# Reading a minibinder interface, one substitution at a time

Target, a Leptospira response regulator receiver domain protein: MKNKKPNLILISSNQKIIIVDDNQKYAQQLSSLLLSQKETIQITYAENIRSGYKKILKENFEVFFCDITIGKRLVGFYLVHRLRKRNDRIKIILMSTIFDHPIFFILFYRIIKFSFGLNGICRKSDVINRKLVIY

Starting minibinder, 94 residues: MSDDDIDFDKDDIREFLEKMKEALEKFIEEVKKYKASKLTKDERRELKKFFKEIMTDLVGFYNDYKDENDDVDNDLNELFKKLLKLFEELFSIL

Here is the predicted structure of the unmutated complex.
Amino acid sequence: MKNKKPNLILISSNQKIIIVDDNQKYAQQLSSLLLSQKETIQITYAENIRSGYKKILKENFEVFFCDITIGKRLVGFYLVHRLRKRNDRIKIILMSTIFDHPIFFILFYRIIKFSFGLNGICRKSDVINRKLVIY
Amino acid sequence: MSDDDIDFDKDDIREFLEKMKEALEKFIEEVKKYKASKLTKDERRELKKFFKEIMTDLVGFYNDYKDENDDVDNDLNELFKKLLKLFEELFSIL
């Protein structure tokens, strides 16, 4: 099996990245993993989707990692929809533990990705295991 | 202004609900394709539980929108009812 470089498609030198996650420890783990891929990237953190959305409207971010907990955060999907409608250039990577559920991932991740115009899906367990894999 | 992008805008809500409807239709298609030979009883139960949580969230989301808006038109309510019917269909095949 060949290791392809899906992460390099979304990460380049001096890239401005925003991470939205209410779990600061997880956000720090993701930040560390991203910096290990390319140390010149610039990472901004926001603890909730509303704050992150406001920052995205004020600044030019190239990549947006968005933690959405289905079951409690349908507002997050709504704000992602609004963002994608208004900004077709930003790369949106959806994060959620629901993608760690094998049957949900197999059946639905492509539908979610394409329905909401996402550029990728990231499973939280991969990041916890120090792997940056973007589907 | 950045505050407009956080407020529930009627056209954005409609478009979002339409995207949800299209996604649910595709979820139903995937379940039908996959169902007969590959989903265990436990997997079906877990998927049903998951989609019930999404439906509950959608109901809460739409009620929050209605609470913030005095003038919710009938077409949007009908779209929401169609979404609930799609969830019922999904539950019936899981």

The target site runs from R50 and K54, through the loop I70–L74 and helical residues V75–K85, to a largely hydrophobic stretch between I98 and F116. The binder faces it with two helices and adjoining loops. Every structure and binding outcome here is computed, with nothing measured in a laboratory.

Each mutant alters one binder residue in the current lead, initially the starting design.

## E46V

Q: Binder E46, in helix 2, hydrogen-bonds to and rests against target H101. Would E46V be preferred over the current lead?

A: Yes, it is predicted to bind better and becomes the current lead. Valine only grazes H101, while binder E30 gains target L107 and binder F50 loses target I70. Removing a charge beside a hydrophobic patch may be worth more than the hydrogen bond.

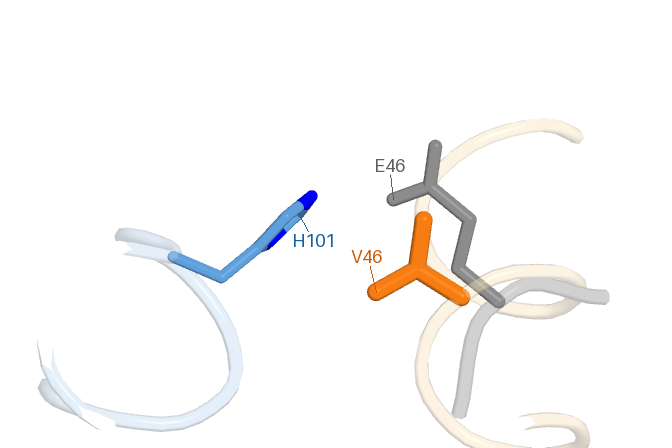
E46V near target H101, with the old side chain gray, the new one orange and target residues blue. Only one of the repeated predictions is pictured each time, with dashes for its possible hydrogen bonds; some don't hold up in repeat predictions, and the text doesn't count them.

## S2D

Q: Binder S2, in the N-terminal loop, has no lasting target contact. Does S2D retain less affinity than the current lead?

A: No, predicted affinity is about the same, and the lead stays. Aspartate also finds no steady partner, so its charge probably has little to act on.

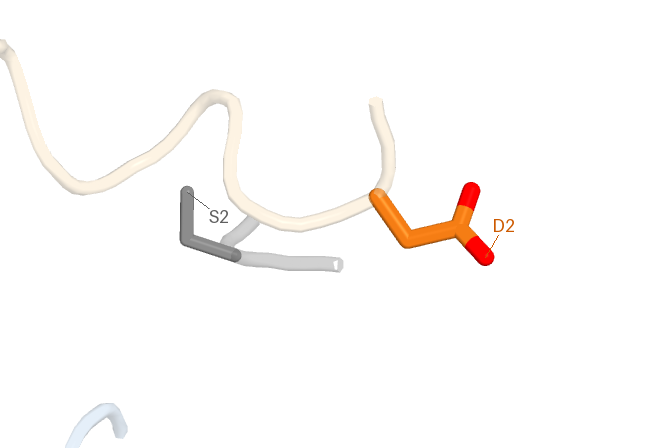
S2D, with the old binder overlaid on the new pose and no target residue close enough to draw.

## D57Q

Q: Binder D57, in helix 2, hydrogen-bonds to the backbone of target G71 and touches G71, R73 and L74. Does D57Q leave affinity intact?

A: No, predicted affinity drops, and the substitution is discarded. Glutamine bonds to the R73 and L74 backbone instead, packing only against L74. Binder F8, E30 and F50 also lose contacts. This lysine- and arginine-bearing loop may prefer a negative charge.

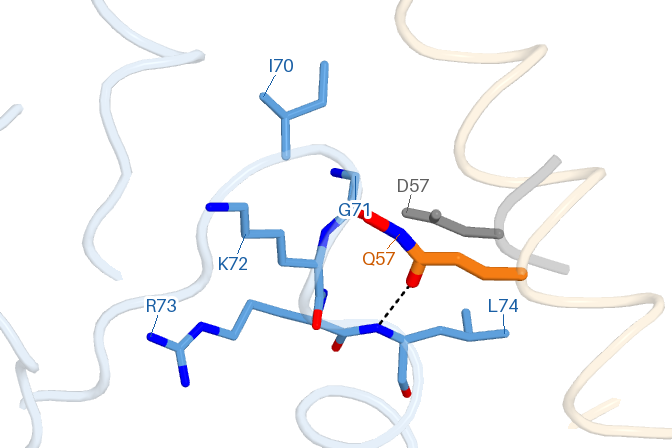
D57Q beside target residues I70 through L74.

## I6T

Q: Binder I6, in the N-terminal loop, lies against target V75, Y78 and L79. Where does I6T land relative to the current lead?

A: On par in the prediction, so isoleucine stays. The smaller, more polar threonine keeps no steady contact, suggesting that this packing contributes little.

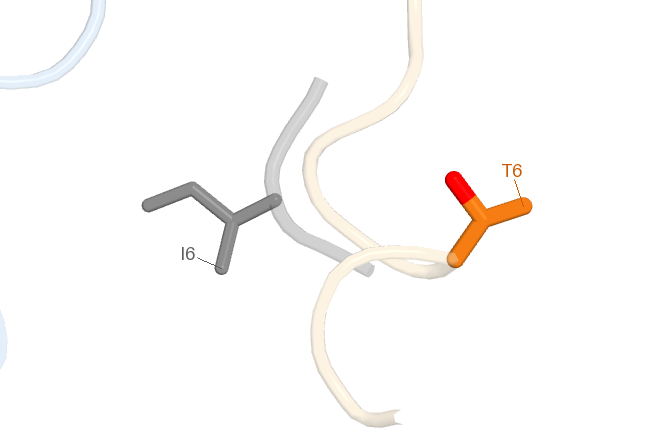
I6T, with the old binder overlaid on the new pose and no target residue near enough to show.

## F27M

Q: Binder F27, in helix 1, nestles against target F108, I111 and I112. Would F27M make the binder better?

A: Probably, yes. Predicted binding improves, and this mutant becomes the current lead. Methionine touches the same residues, though binder L47 loses F108. The contacts alone do not explain the gain, but a flexible nonpolar chain may fit better than a rigid ring.

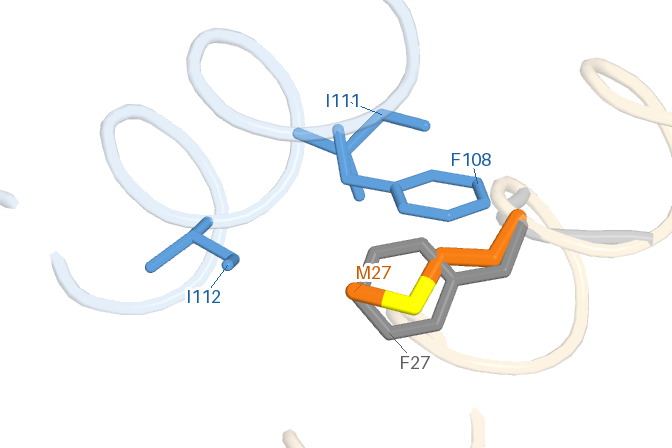
F27M against target F108, I111 and I112.

## K19E

Q: Binder K19, in helix 1, hydrogen-bonds to target H81 and leans on H81 and F116. Would K19E be preferred over the current lead?

A: No, neither is predicted to bind better, and lysine stays. Glutamate keeps the same interactions, so reach and hydrogen bonding seem to matter more than the sign of the charge.

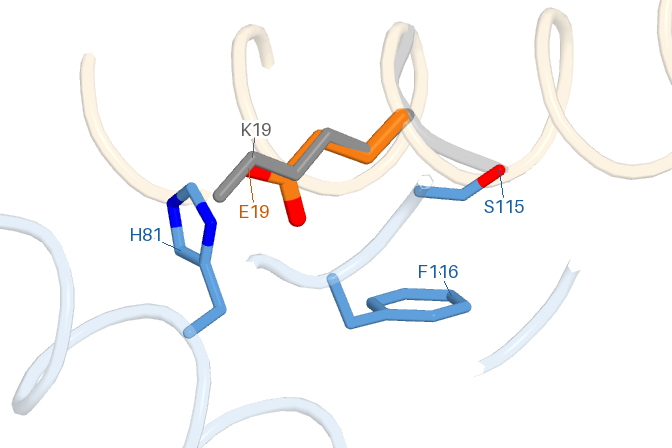
K19E near target H81, S115 and F116.

## M27Y

Q: Binder M27 meets target F108, I111 and I112. Does M27Y retain less affinity than the current lead?

A: Yes, far less in the prediction, so methionine stays. Tyrosine reaches the same residues, but binder V46 and L47 gain contacts while E30, F50 and F51 lose some. Since phenylalanine trails methionine too, the ring may fit awkwardly, with a hydroxyl among nonpolar neighbors adding a further penalty.

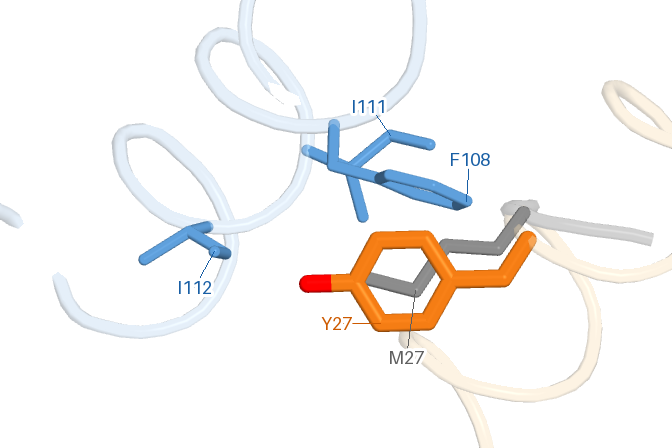
M27Y against target F108, I111 and I112.

## I6L

Q: In the current lead, binder I6 touches target R50, Y78 and L79. Does I6L leave affinity intact?

A: Yes, predicted affinity holds, and the lead is unchanged. Leucine keeps R50 and L79 and trades Y78 for V75, apparently an even exchange between similar side chains.

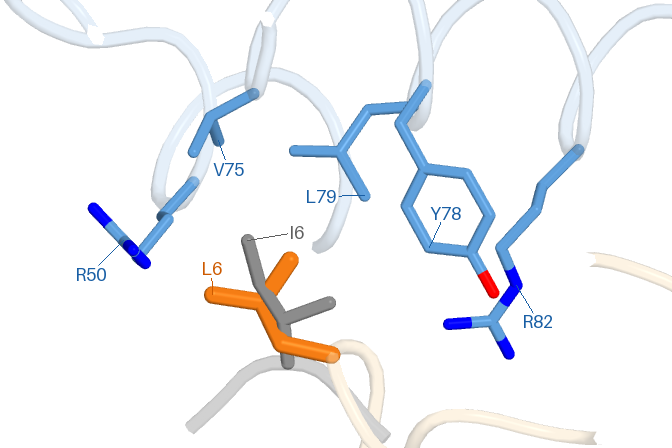
I6L near target R50, V75, Y78 and L79.

## F16R

Q: Binder F16, in helix 1, sits among target L74, F77, Y78, H81 and F116. Where does F16R land relative to the current lead?

A: Far below it in the prediction, and phenylalanine stays. The mutant yields no reliable bound arrangement, so its contacts are unknown. This largely aromatic pocket probably cannot accommodate a buried charge in place of the ring.

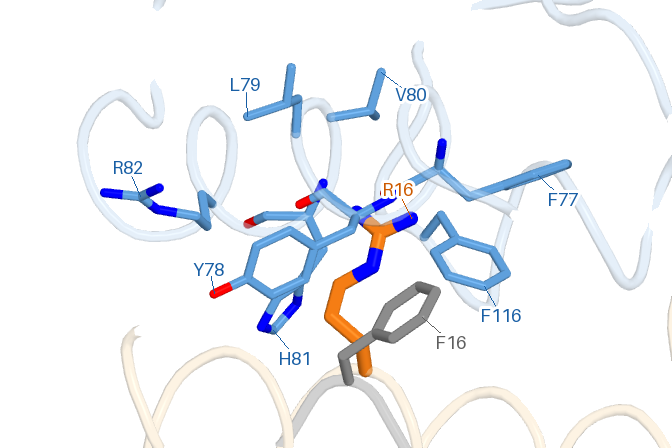
F16R, overlaid on the earlier design's pose, near target F77, Y78, H81 and F116.

## D9L

Q: Binder D9, in the loop before helix 1, only brushes target Y78. Would D9L make the binder better?

A: Probably not. Predicted binding looks unchanged, and the lead stays. Leucine is equally marginal against Y78, so its hydrophobic surface seems to go unused.

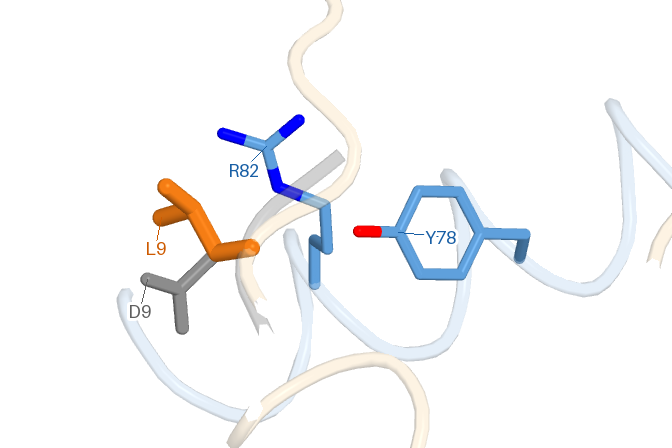
D9L near target Y78 and R82.

## F50I

Q: Binder F50, in helix 2, rests against target I98, H101 and F104. Would F50I be preferred over the current lead?

A: No, the two are predicted to bind similarly, and phenylalanine stays. Isoleucine loses I98 but keeps H101 and F104, suggesting that a ring is optional here.

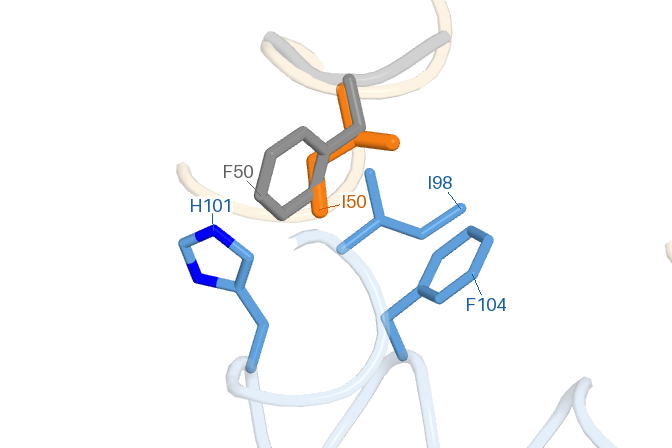
F50I beside target I98, H101 and F104.

## F50Y

Q: With binder F50 again facing target I98, H101 and F104, does F50Y retain less affinity than the current lead?

A: No, it is predicted to retain about the same, and the lead stands. Tyrosine preserves these contacts. Its hydroxyl may find more room or water here than at binder position 27.

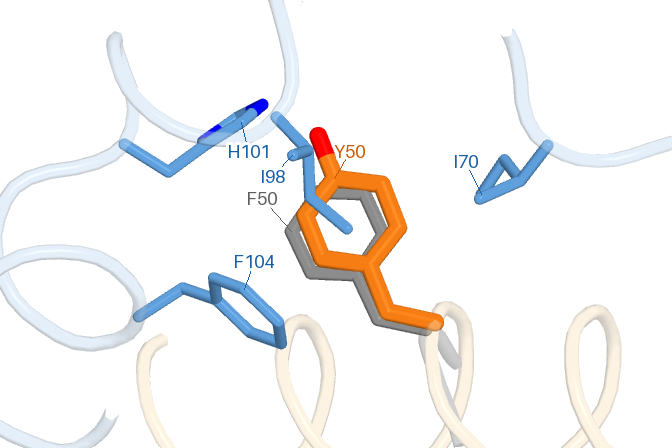
F50Y beside target I70, I98, H101 and F104.

## I6Y

Q: Binder I6 lies along target R50, Y78 and L79. Does I6Y leave affinity intact?

A: Yes, by prediction, and isoleucine stays. Tyrosine keeps R50 and L79 but loses Y78, and binder D7 loses its backbone hydrogen bond to target R82. The loop seems able to absorb extra bulk.

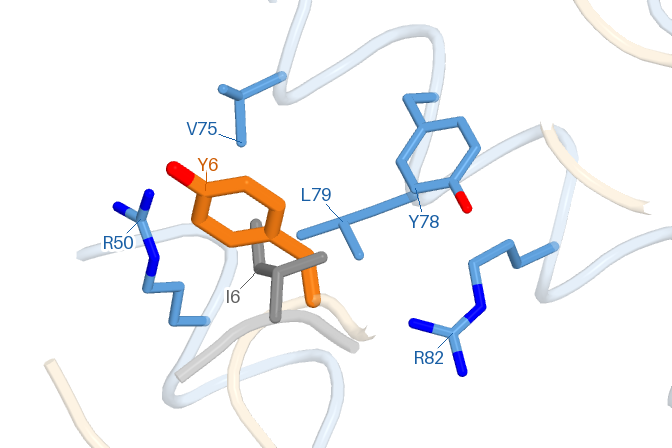
I6Y near target R50, Y78, L79 and R82.

## I6T again

Q: The current lead now includes F27M, and binder I6 touches target R50, Y78 and L79. Where does I6T land in this background?

A: Level with the lead in the prediction, so it is not kept. Threonine now hydrogen-bonds to R50, including through the backbone, and touches R50 and L79. Different contacts with the same outcome suggest a loosely held loop.

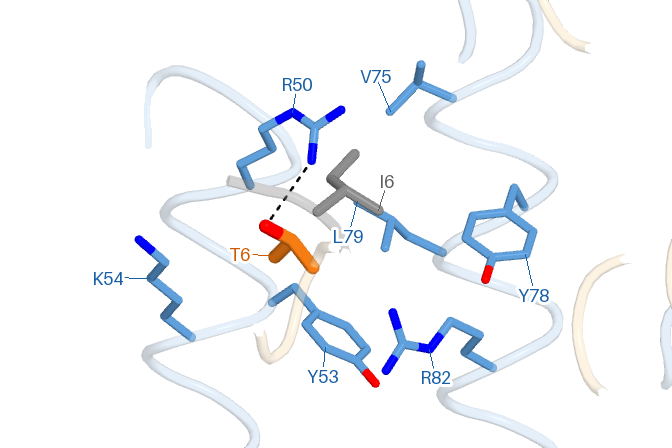
I6T near target R50, Y78 and L79.

## M20A

Q: Binder M20, in helix 1, contacts target L74. Would M20A make the binder better?

A: Probably not. Modelled binding is about the same, and methionine stays. Alanine loses L74 and just skims target F116. Other binder residues around L74 may make methionine dispensable.

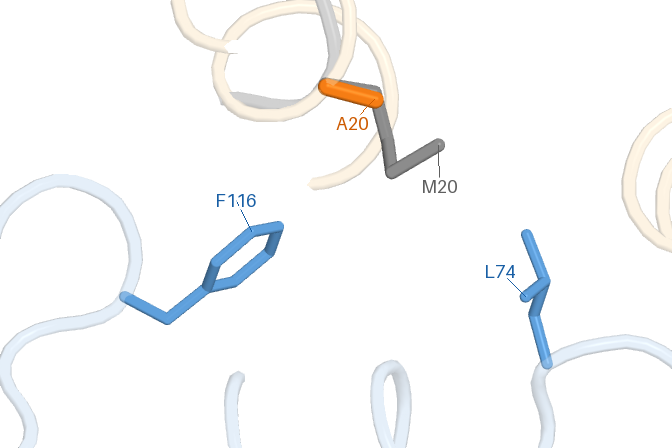
M20A near target L74 and F116.

## F50W

Q: Binder F50 covers target I98, H101 and F104. Would F50W be preferred over the current lead?

A: No, neither is predicted to bind better, so the lead stays. Tryptophan keeps those partners and adds target I70, which binder E53 loses. Binder I54 gains target F104. The larger ring may mostly redistribute packing.

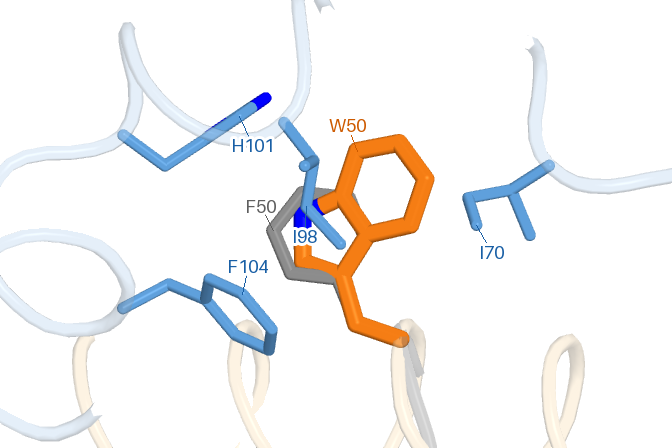
F50W beside target I70, I98, H101 and F104.

## G60Y

Q: Binder G60, in helix 2, scarcely reaches target R73. Does G60Y retain less affinity than the current lead?

A: No, computed affinity is similar, and glycine stays. Tyrosine settles against R73, but this contact may be too exposed to add much.

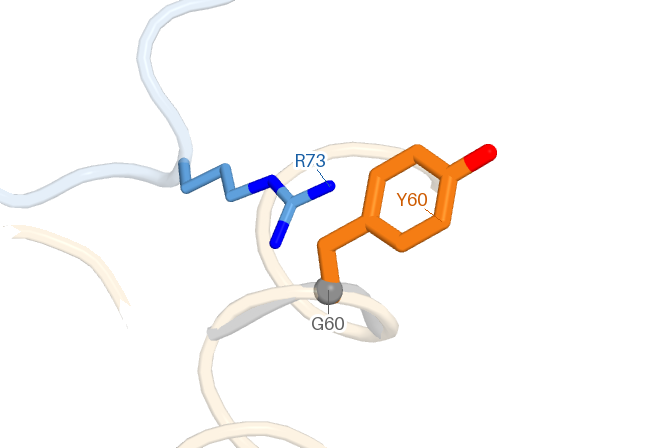
G60Y beside target R73.

## D57E

Q: Binder D57 bonds to the backbone of target G71 and touches G71, R73 and L74. Does D57E leave affinity intact?

A: Yes, predicted affinity is intact, and aspartate stays. Like glutamine, glutamate shifts to the R73 and L74 backbone, but it also forms a salt bridge with R73, as does binder E53. Since neutral glutamine fares worse at similar length, charge is the likely difference.

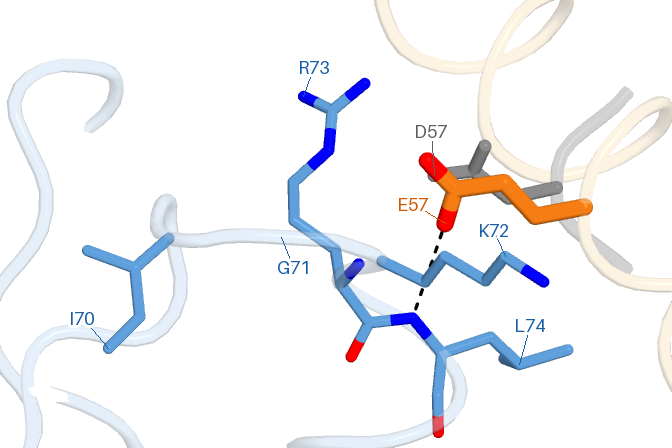
D57E beside target residues I70 through L74.

## D4I

Q: Binder D4, in the N-terminal loop, makes no persistent target contact. Where does D4I land relative to the current lead?

A: On par in the prediction, and it is not kept. Isoleucine finds no lasting partner either, which probably explains the tie.

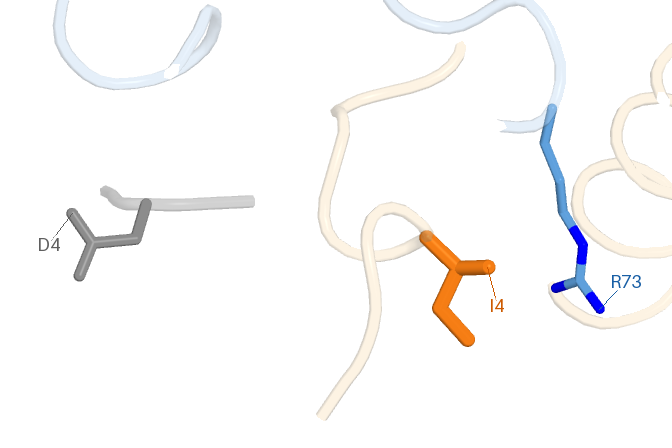
D4I, with the old binder overlaid on the new pose and target R73 drawn.

## The final design

The best design overall carries E46V and F27M. It is predicted to bind better than the starting design, with a confidently modelled interface.

Final sequence: MSDDDIDFDKDDIREFLEKMKEALEKMIEEVKKYKASKLTKDERRVLKKFFKEIMTDLVGFYNDYKDENDDVDNDLNELFKKLLKLFEELFSIL

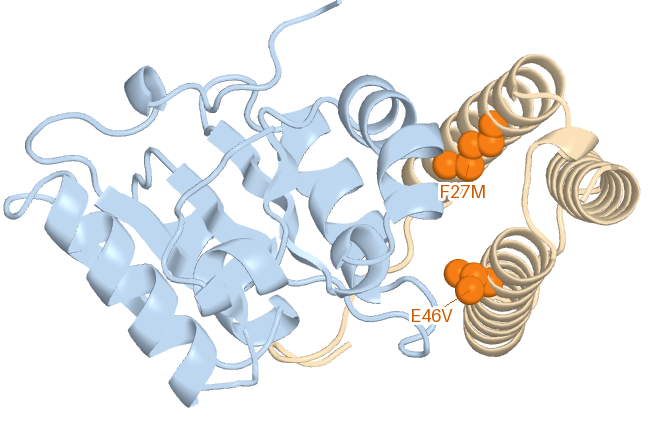
The final complex, with the target pale blue, the binder pale orange and the changed side chains as orange spheres.

## What this target wants

The predictions favor nonpolar side chains on the target's hydrophobic patches: phenylalanine at binder position 16 against target F77, Y78, H81 and F116, and methionine at binder position 27 against target F108, I111 and I112. Near target H101, they prefer valine to glutamate at binder position 46. Binder position 50 accepts isoleucine or any of the aromatic residues tried.

At target loop G71–L74, the predictions favor aspartate or glutamate at binder position 57. Binder D12 and E15 also form salt bridges, D12 with target R82 and K85 and E15 with K85, though no mutant tests their importance.

The substitutions tried at binder positions 2, 4, 6, 9, 19, 20 and 60 make little predicted difference. The predictions argue against glutamine at binder position 57 and, most strongly, against arginine at 16 and tyrosine at 27.